Side-chain replacements in a minibinder against a Bacillales transposase domain

The target was the transposase domain (DUF772) from Bacillales.

Target sequence: MYQRTENQMNLPVDFFLPFGGKLAEDNRWVLLAQMIPWWMLEEKYAKNFKKSLKGQKAVSIRIALGALIIQERLGTDDRETLRQILENPYLQYFLGLPEYRYRRPFHHSLMTHFRKRLGGEILDEVNEWIALEEARKCRMIHRTTMNLAAELTQRPVSLQKRSHSRWN

Starting binder sequence: SEELFDRTYAEVETAIEEAHAAAGDDPELLRRNREAAARAREEIIREYAKVASPEEVDELREQTTQLLDFIFQ

Here is the predicted structure of the unmutated complex.
């Protein structure tokens, strides 16, 4: 895990919903947001995004990259991508926004500018990182299962004796 | 109405991009042209406000501010 994971997180419990309730922690976009090393990617691509004069109010790399990831995953064009973001609070959470607003966070024509500023390789890097994290999770689950199986194999002769004496 | 919103945004985008391109890398021209683009944006929004709801105007202002900041960043 990249050492800045905690700095990249807006927790789902902290995401404001205008009608109350909380985001489901097992939602695919919540889980995906937790896998992506946003801080590392921001550092790597920081200069692609800023001009030195006044970079303070610009759309963040998190929002730009998040929108491109959403578009790739949904297979939508620029306009529909923004419509999906408008209507889905999990997508606004994924972009790192602090709350849901029924308002597009940016105009869909900015998607062209995001692709120009970030370049074509960043999505491949993100997808590779996600694949590695998924593989790591699978290895952890497998090891836990093997440990449980080993523990049960060391479990009492009485389970085997019970089945021998009970079953005739 | 969505068509008008998008067309109005494109007018502001054109003004912003032209102002930015004309400034090149000169910091003083970038500052001046950003201000000129901001004035053009307000003129365009003022005309849009005559036929759009306050919510649509506020959304356009927010999105074109983001565009201005993004391009001149």
């Amino acid at each position: 895990m990249y050492q800045r994971t905690e700095n990249q997180m807006n927790l789902p419990v902290d995401f404001f919903l205008p009608f109350g309730g909380k985001l489901a922690e097992d939602n695919r976009w919540v889980l995906l947001a937790q896998m992506i090393p946003w801080w590392m990617l921001e550092e790597k691509y920081a200069k692609n995004f800023k001009k030195s004069l006044k970079g303070q109010k610009a759309v963040s790399i998190r929002i730009a990259l998040g929108a491109l990831i959403i578009q790739e995953r949904l297979g939508t064009d620029d306009r529909e991508t923004l419509r999906q973001i408008l209507e889905n609070p999990y997508l606004q959470y994924f972009l790192g926004l602090p709350e849901y607003r029924y308002r597009r966070p940016f105009h869909h024509s900015l998607m062209t500018h995001f692709r120009k500023r970030l370049g074509g390789e960043i999505l491949d890097e993100v997808n590779e990182w996600i694949a590695l994290e998924e593989a790591r999770k699978c290895r952890m689950i497998h090891r836990t299962t093997m440990n449980l199986a080993a523990e049960l194999t060391q479990r009492p002769v009485s389970l085997q004796k019970r089945s021998h004496s009970r079953w005739n | 109405s969505e068509e008008l919103f998008d067309r109005t945004y494109a007018e502001v985008e054109t003004a912003i991009e032209e102002a930015h391109a004309a400034a090149g890398d000169d910091p003083e021209l970038l500052r001046r042209n950003r201000e000129a683009a901001a004035r053009a944006r307000e003129e365009i929004i003022r005309e849009y406000a005559k036929v759009a709801s306050p919510e649509e105007v506020d959304e356009l202002r927010e999105q074109t501010t983001q565009l201005l900041d993004f391009i001149f960043q």

Every structure and binding outcome described here was computed, and none was measured.

Introducing p.Gln63Trp into helix 3 of the binder improved predicted binding. Gln63 had hydrogen-bonded to the backbone of target Arg104 and rested against target Phe106 and His107. Tryptophan gave up the hydrogen bond but lay against all three residues, and its broad ring probably repaid that loss, even though contacts with target Arg103 and Lys50 also lapsed elsewhere. This candidate became the incumbent, the design against which the next was judged.

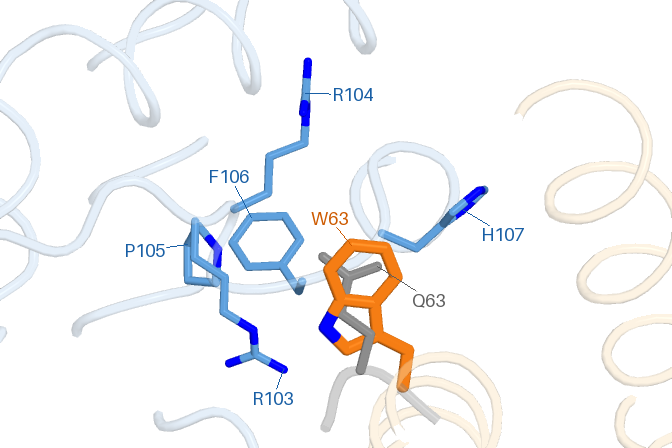
The p.Gln63Trp replacement beside target Arg104, Phe106 and His107, with the old side chain gray, the new one orange and target residues blue. Each close-up shows one of several predicted models, with close polar atoms joined by dashes; the text counts only contacts that most of the models share.

For p.Glu59Gln, also in helix 3, the prediction was better binding than the incumbent's. Glu59 had only grazed target Arg103, and glutamine made no lasting contact with the target. Removing the negative charge therefore cost no salt bridge, although the contacts did not explain the gain. Gln59 was carried forward with Trp63.

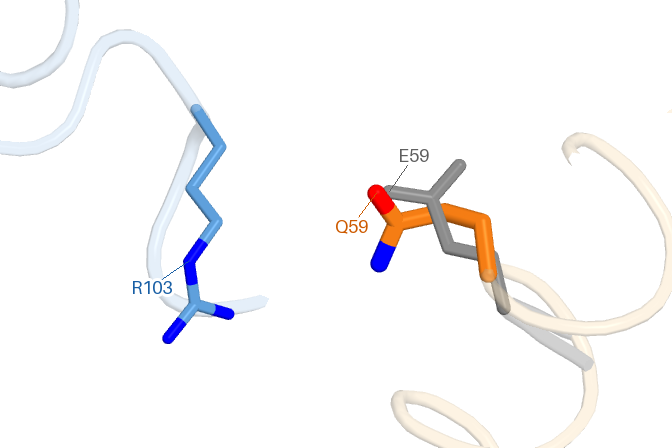
The p.Glu59Gln replacement near target Arg103.

Modelling of p.Tyr9Phe/p.Ile71Leu indicated impaired binding. In helix 1, Phe9 leaned on target His107 as tyrosine had. In helix 3, Leu71 still met target His113, but the backbone hydrogen bond from this position to target Arg117 was gone. Binder Phe70 lost touch with target Leu110, which binder Leu67 now reached. These conservative changes may have disturbed the fit of helix 3, but neither could be blamed alone, and neither was kept.

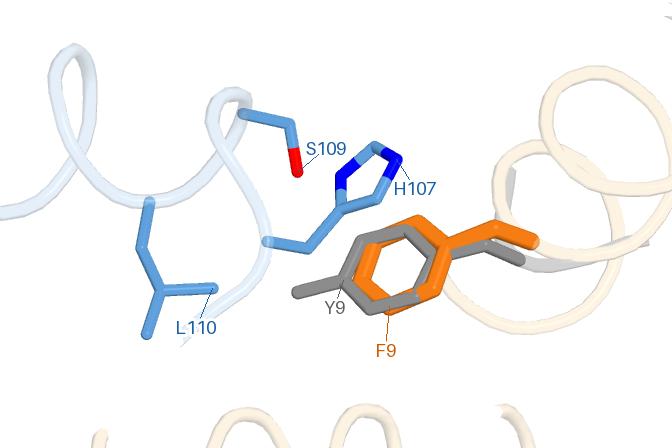
The p.Tyr9Phe replacement with target His107, Ser109 and Leu110.

The replacement p.Trp63Met made for a looser binder than the incumbent in the prediction. Methionine touched the same target residues, Arg104, Phe106 and His107, while binder Glu17 exchanged packing against target His113 for a hydrogen bond. A slim, flexible, uncharged chain presumably covered the patch less effectively than the rigid indole ring. Trp63 stayed.

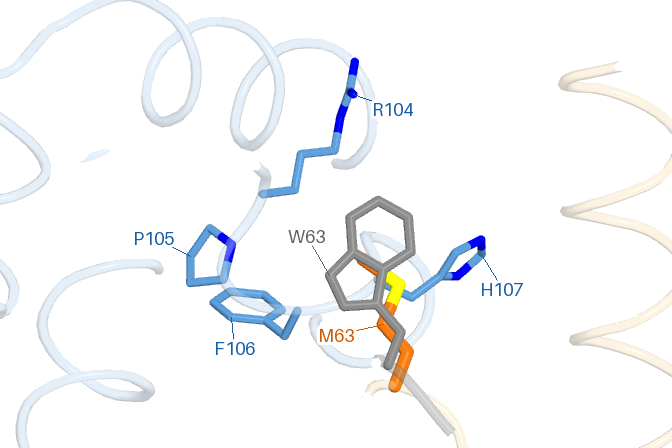
The p.Trp63Met replacement against target Arg104 through His107.

Once p.Phe70Tyr was in the sequence, predicted affinity was lower. Phe70, in helix 3, had nestled among target Leu110, His113, Phe114 and Arg117, with a backbone hydrogen bond to the arginine. Tyrosine preserved all of this and also reached target Phe49. Its hydroxyl was probably the liability, since taking a polar group out of water into largely nonpolar surroundings is costly. The incumbent kept Phe70.

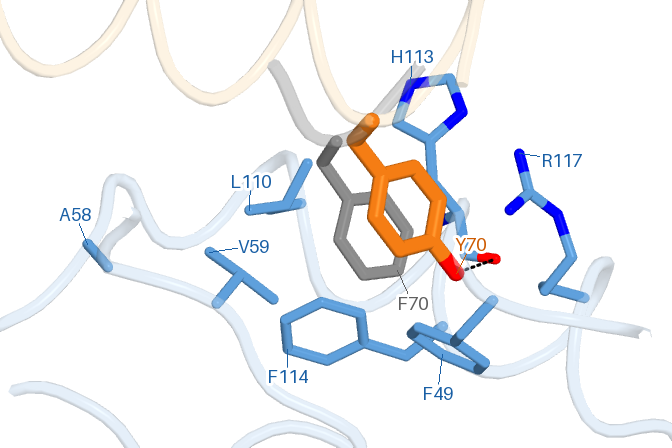
The p.Phe70Tyr replacement among target Phe49, Leu110, His113, Phe114 and Arg117.

The main point about p.Tyr48Phe was that it weakened the modelled interaction. Position 48 lay in binder helix 2, where neither ring had a persistent contact with the target. The only interface change, a new hydrogen bond from binder Glu17 to target His113, did not account for the decline. The tyrosine hydroxyl may have served the binder's own fold, and it was retained.

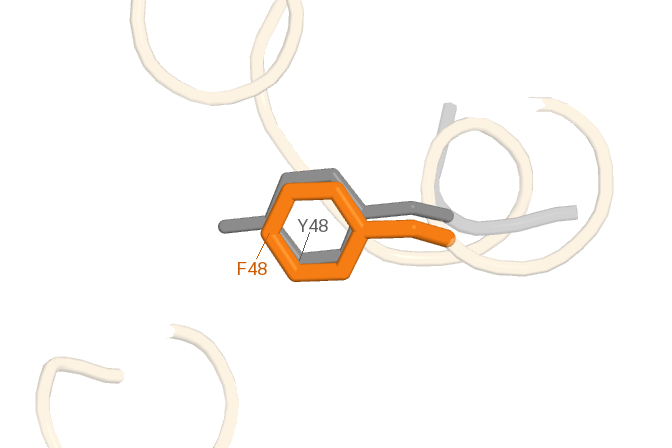
The p.Tyr48Phe replacement, with no target residue near enough to draw.

Introducing p.Phe5Thr/p.Trp63Glu brought a decline in predicted binding. Phe5 in helix 1 had rested on target His107, a contact the smaller threonine did not sustain. Glu63 formed a salt bridge with target Arg104 and still touched target Phe106 and His107. New polar links, including a salt bridge from binder Asp58 to target Arg103, did not rescue the candidate. Loss of the Phe5 ring was a plausible cause, though this pairing could not establish it, and the incumbent stood.

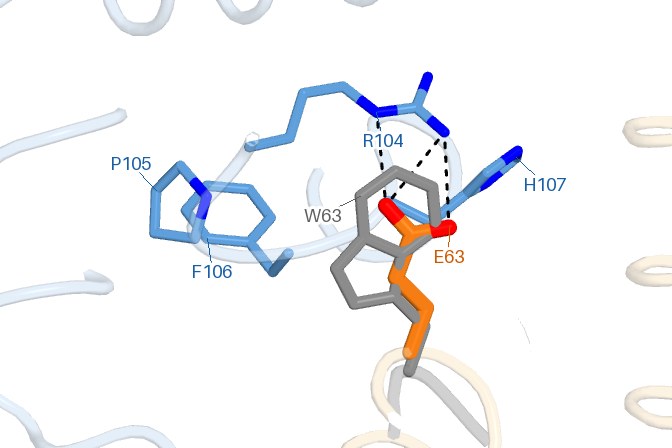
The p.Trp63Glu replacement beside target Arg104, Phe106 and His107.

The model's result for p.Tyr9Gln was impaired binding. Glutamine still lay against target His107, and no contact changed elsewhere. A flat aromatic ring probably offered the histidine a better surface than a flexible amide did. Tyr9 remained in place.

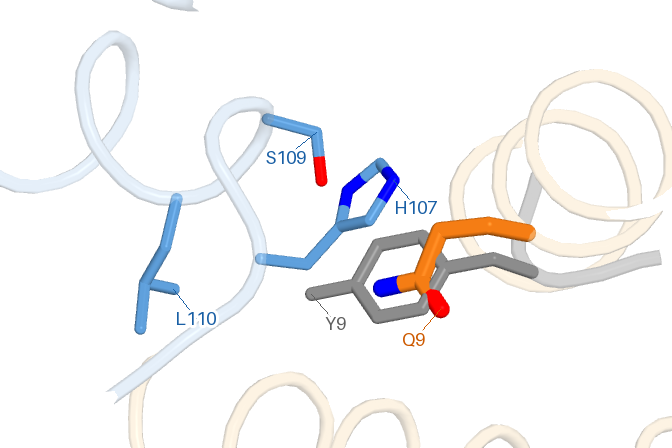
The p.Tyr9Gln replacement with target His107, Ser109 and Leu110.

With p.Glu17Asp/p.Gln73Glu, the binder was expected to hold more loosely than the incumbent. Glu17 in helix 1 had lain against target His113, which aspartate, one methylene shorter, scarcely reached. At the binder's C-terminus, residue 73 left target Phe49 for target Lys51 and Ser52, perhaps drawn toward the lysine by its new negative charge. Either shift could have been responsible, and both replacements were dropped.

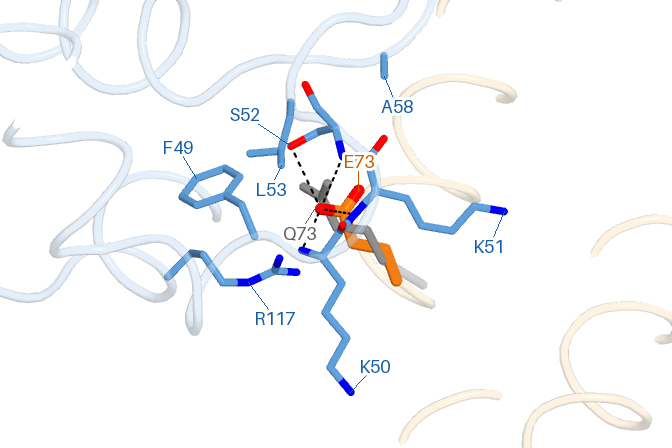
The p.Gln73Glu replacement near target Phe49, Lys51 and Ser52.

Once p.Gln66Trp was present, computed affinity was far lower. From helix 3, Gln66 had fitted against target Val59 and Phe106 and hydrogen-bonded to the backbone of target Pro105. Tryptophan lost that bond and the Phe106 contact, settling against target Ala58, Val59 and Leu110. The site apparently suited a narrow amide able to satisfy a backbone carbonyl, for which hydrophobic bulk was no substitute. Gln66 was kept.

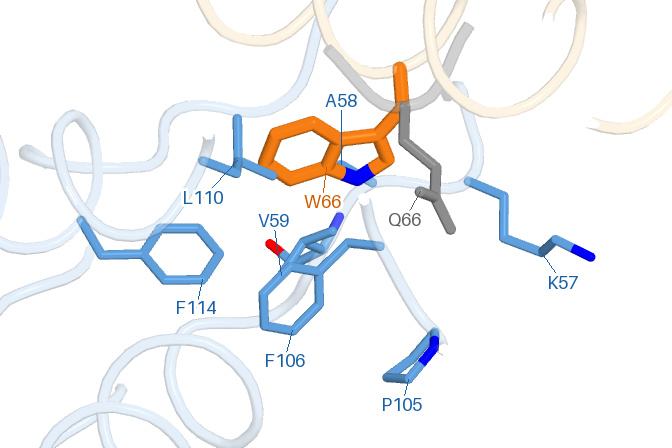
The p.Gln66Trp replacement among target Ala58, Val59, Pro105, Phe106 and Leu110.

What mattered about p.Asp6Pro was that it greatly weakened the predicted interaction. Asp6 in helix 1 had formed a salt bridge with target Arg79 and a hydrogen bond to target His107, and proline made neither. Binder Glu2 and Phe5 also lost their respective holds on those two residues, and new hydrogen bonds farther along the helix did not compensate. Proline, which lacks a backbone amide hydrogen, may additionally have distorted the helix. The incumbent was unchanged.

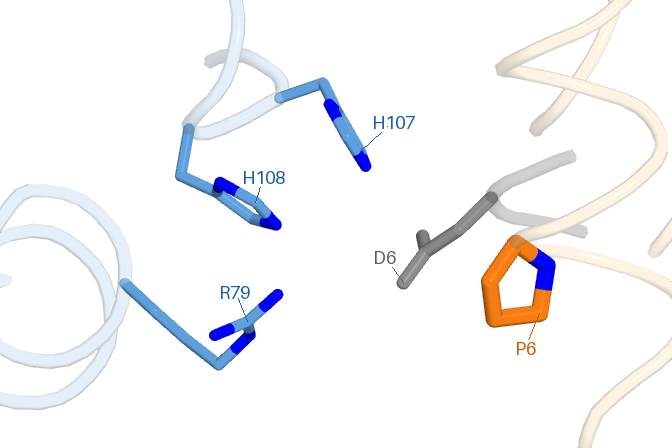
The p.Asp6Pro replacement facing target Arg79, His107 and His108.

Introducing p.Leu67Gln/p.Gln73Asp produced a steep decline in modelled binding. In helix 3, residue 67 moved from target His113 to target Leu110, while the binder's terminal residue moved from target Phe49 to target Lys51. Helix 1 suffered too, as binder Glu2, Phe5 and Glu13 parted from target Arg79, His107 and His113, respectively. Such distant losses suggested that the whole binder had shifted, though neither replacement could be singled out. The candidate was discarded.

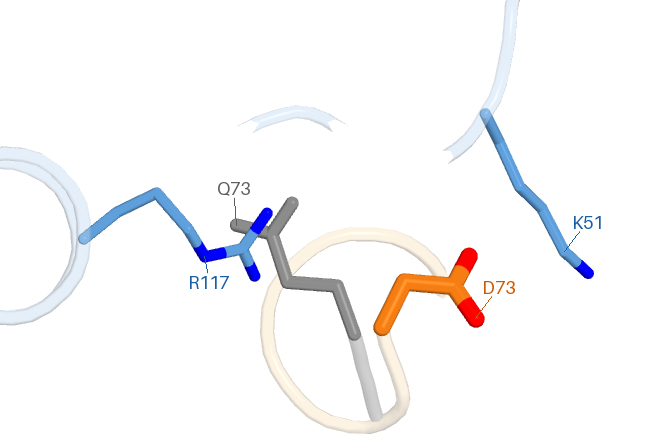
The p.Gln73Asp replacement near target Lys51 and Arg117, with the old binder laid onto the new pose.

Modelling of p.Ile16Val/p.Ser53Pro returned improved binding. Neither binder position, 16 in helix 1 or 53 in a loop, engaged the target consistently before or after, so their contacts offered no explanation. Proline might have stiffened the loop, or valine adjusted the packing between helices. Both passed into the new incumbent.

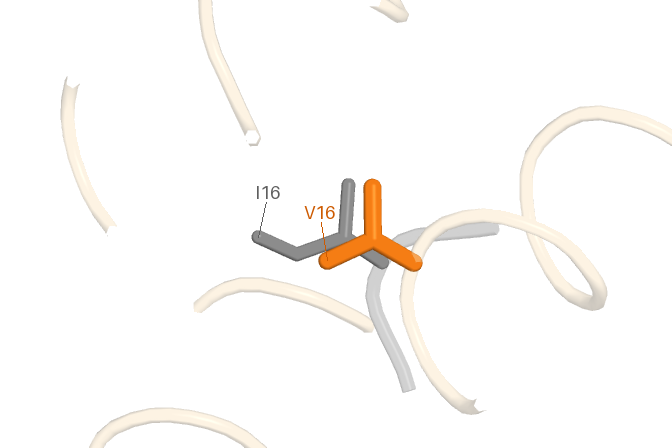
The p.Ile16Val replacement, with no target residue within drawing range.

On this incumbent, p.Trp63Glu alone was predicted to make the binder neither tighter nor looser. Glutamate kept the contact with target His107, gave up target Phe106 and turned packing against target Arg104 into a salt bridge. Binder Glu17 meanwhile traded a salt bridge with target Lys116 for a hydrogen bond to target His113. Charge pairing seemed to be worth roughly as much as the indole surface, a compensation methionine had lacked. The incumbent kept Trp63.

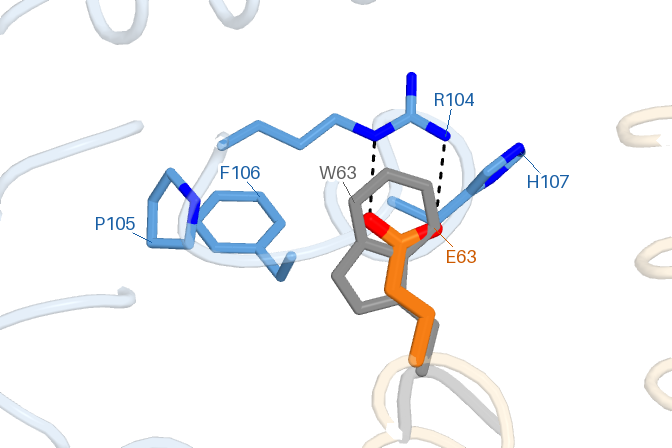
The p.Trp63Glu replacement alongside target Arg104 through His107.

Once p.Glu17Gln/p.Glu62Lys was in the sequence, expected affinity fell. Gln17 still touched target His113 but could not keep the salt bridge with target Lys116. In helix 3, Lys62 put a positive charge beside target Arg103, where glutamate had formed a salt bridge. Both changes plausibly worsened the match to this basic surface, in unknown proportions, and neither was adopted.

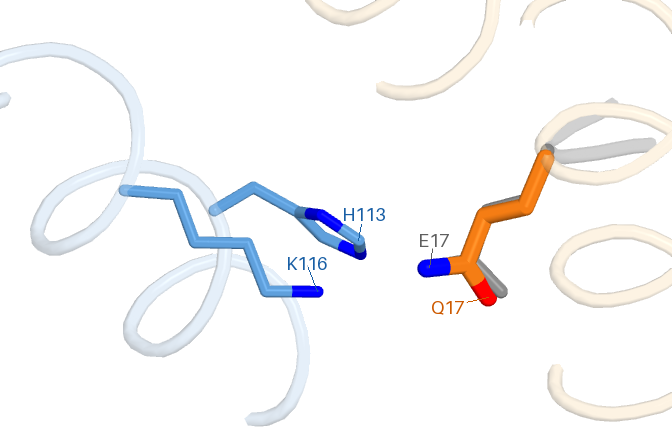
The p.Glu17Gln replacement with target His113 and Lys116.

The essential feature of p.Asp6Ser was that it sharply weakened the computed interaction. Serine, short and uncharged, held neither target Arg79 nor target His107, and binder Phe5 again came away from that histidine. Because serine disrupts a helix much less than proline does, the two large declines pointed to the missing carboxylate as their common cause. Asp6 was retained.

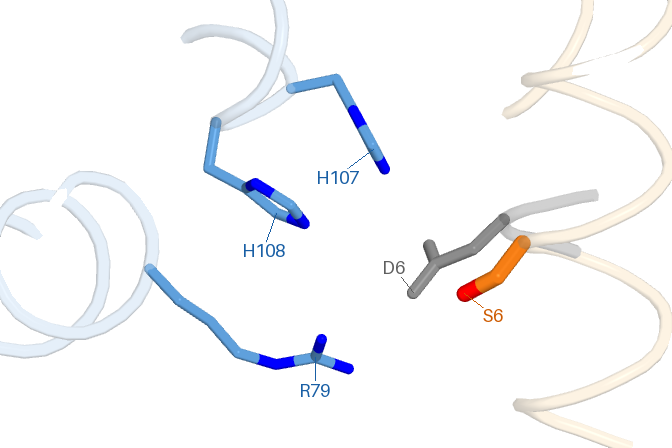
The p.Asp6Ser replacement facing target Arg79, His107 and His108.

Introducing p.Lys50Gln/p.Trp63Glu gave an improvement in predicted binding. Glu63 again paired with target Arg104 and touched target His107 in place of the broader tryptophan packing, and binder Glu17 lost its bridge to target Lys116. Binder position 50, in helix 2, had no stable target contact with either side chain. Since Glu63 alone had been neutral on the same incumbent, Gln50 appeared to tip the balance, at least in this pairing, perhaps by making the binder less positive toward a basic site. This candidate became the incumbent.

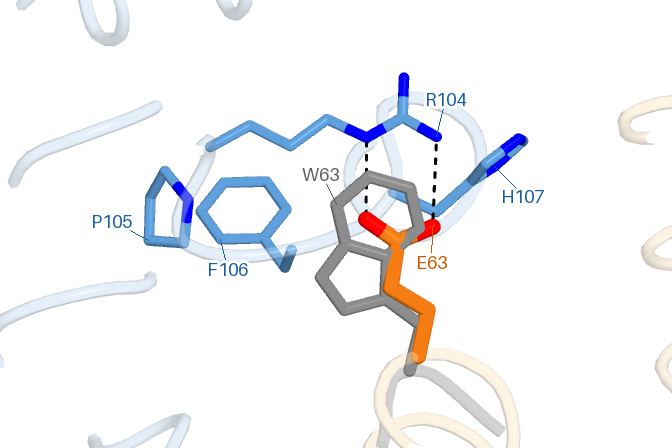
The p.Trp63Glu replacement with target Arg104, Pro105, Phe106 and His107.

For p.Glu62Asp/p.Leu67Tyr, the model reported severely impaired binding. Binder Glu62 had formed a salt bridge with target Arg103, and binder Leu67 had just brushed target Leu110 and His113. The candidate could not be placed reliably on the target, so its contacts were unknown. A shorter acid might have fallen short of the arginine, or tyrosine might have crowded helix 3, but both ideas were conjecture. The incumbent stood.

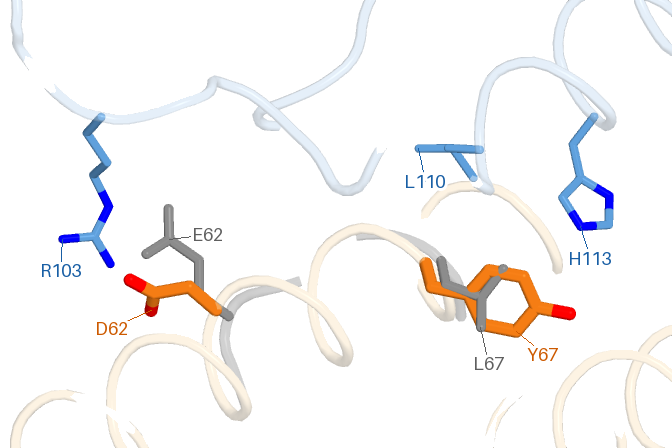
The p.Glu62Asp/p.Leu67Tyr candidate laid onto the earlier design's pose, near target Arg103, Leu110 and His113.

The best design overall therefore carried p.Ile16Val/p.Lys50Gln/p.Ser53Pro/p.Glu59Gln/p.Gln63Glu relative to the start. It was predicted to bind far better than the starting binder, through a confidently modelled interface.

Final binder sequence: SEELFDRTYAEVETAVEEAHAAAGDDPELLRRNREAAARAREEIIREYAQVAPPEEVDQLREETTQLLDFIFQ

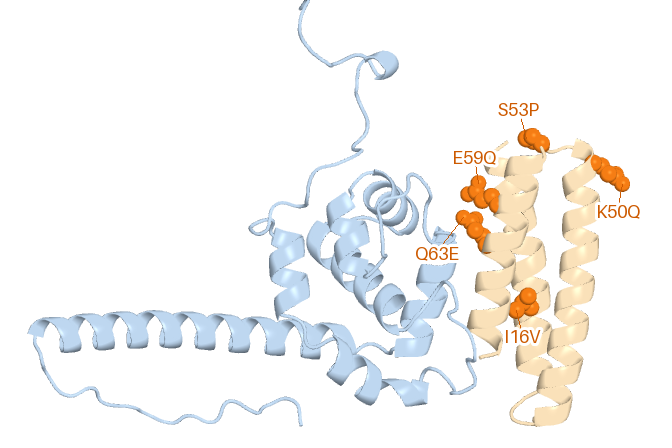
The final complex, with the target pale blue, the binder pale orange and side chains that differ from the start as orange spheres.

Taken together, the predictions favored a binder that met this target's arginines with acids from helices 1 and 3: Glu2 and especially Asp6 for target Arg79, Glu62 for target Arg103, and Glu63 for target Arg104. Tryptophan served about equally well at position 63, and methionine less well. They favored the aromatic Phe5 and Tyr9 against target His107, the slender Gln66 at the backbone of target Pro105, and the nonpolar Phe70 among target Phe49, Leu110 and Phe114. Binder Glu13, Glu17 and Ile71 around target His113, and Gln73 on target Phe49, completed the interface.

The predictions most strongly disfavored removing the acid at position 6, putting tryptophan at 66, and the paired changes involving Leu67. They also went against a hydroxyl on the ring at 70, glutamine at 9, and a pair that removed acids facing target Arg103 and Lys116. Away from the interface, they favored keeping Tyr48 and adopting Gln59, Val16 together with Pro53, and Gln50 alongside Glu63, for reasons that direct contacts did not reveal.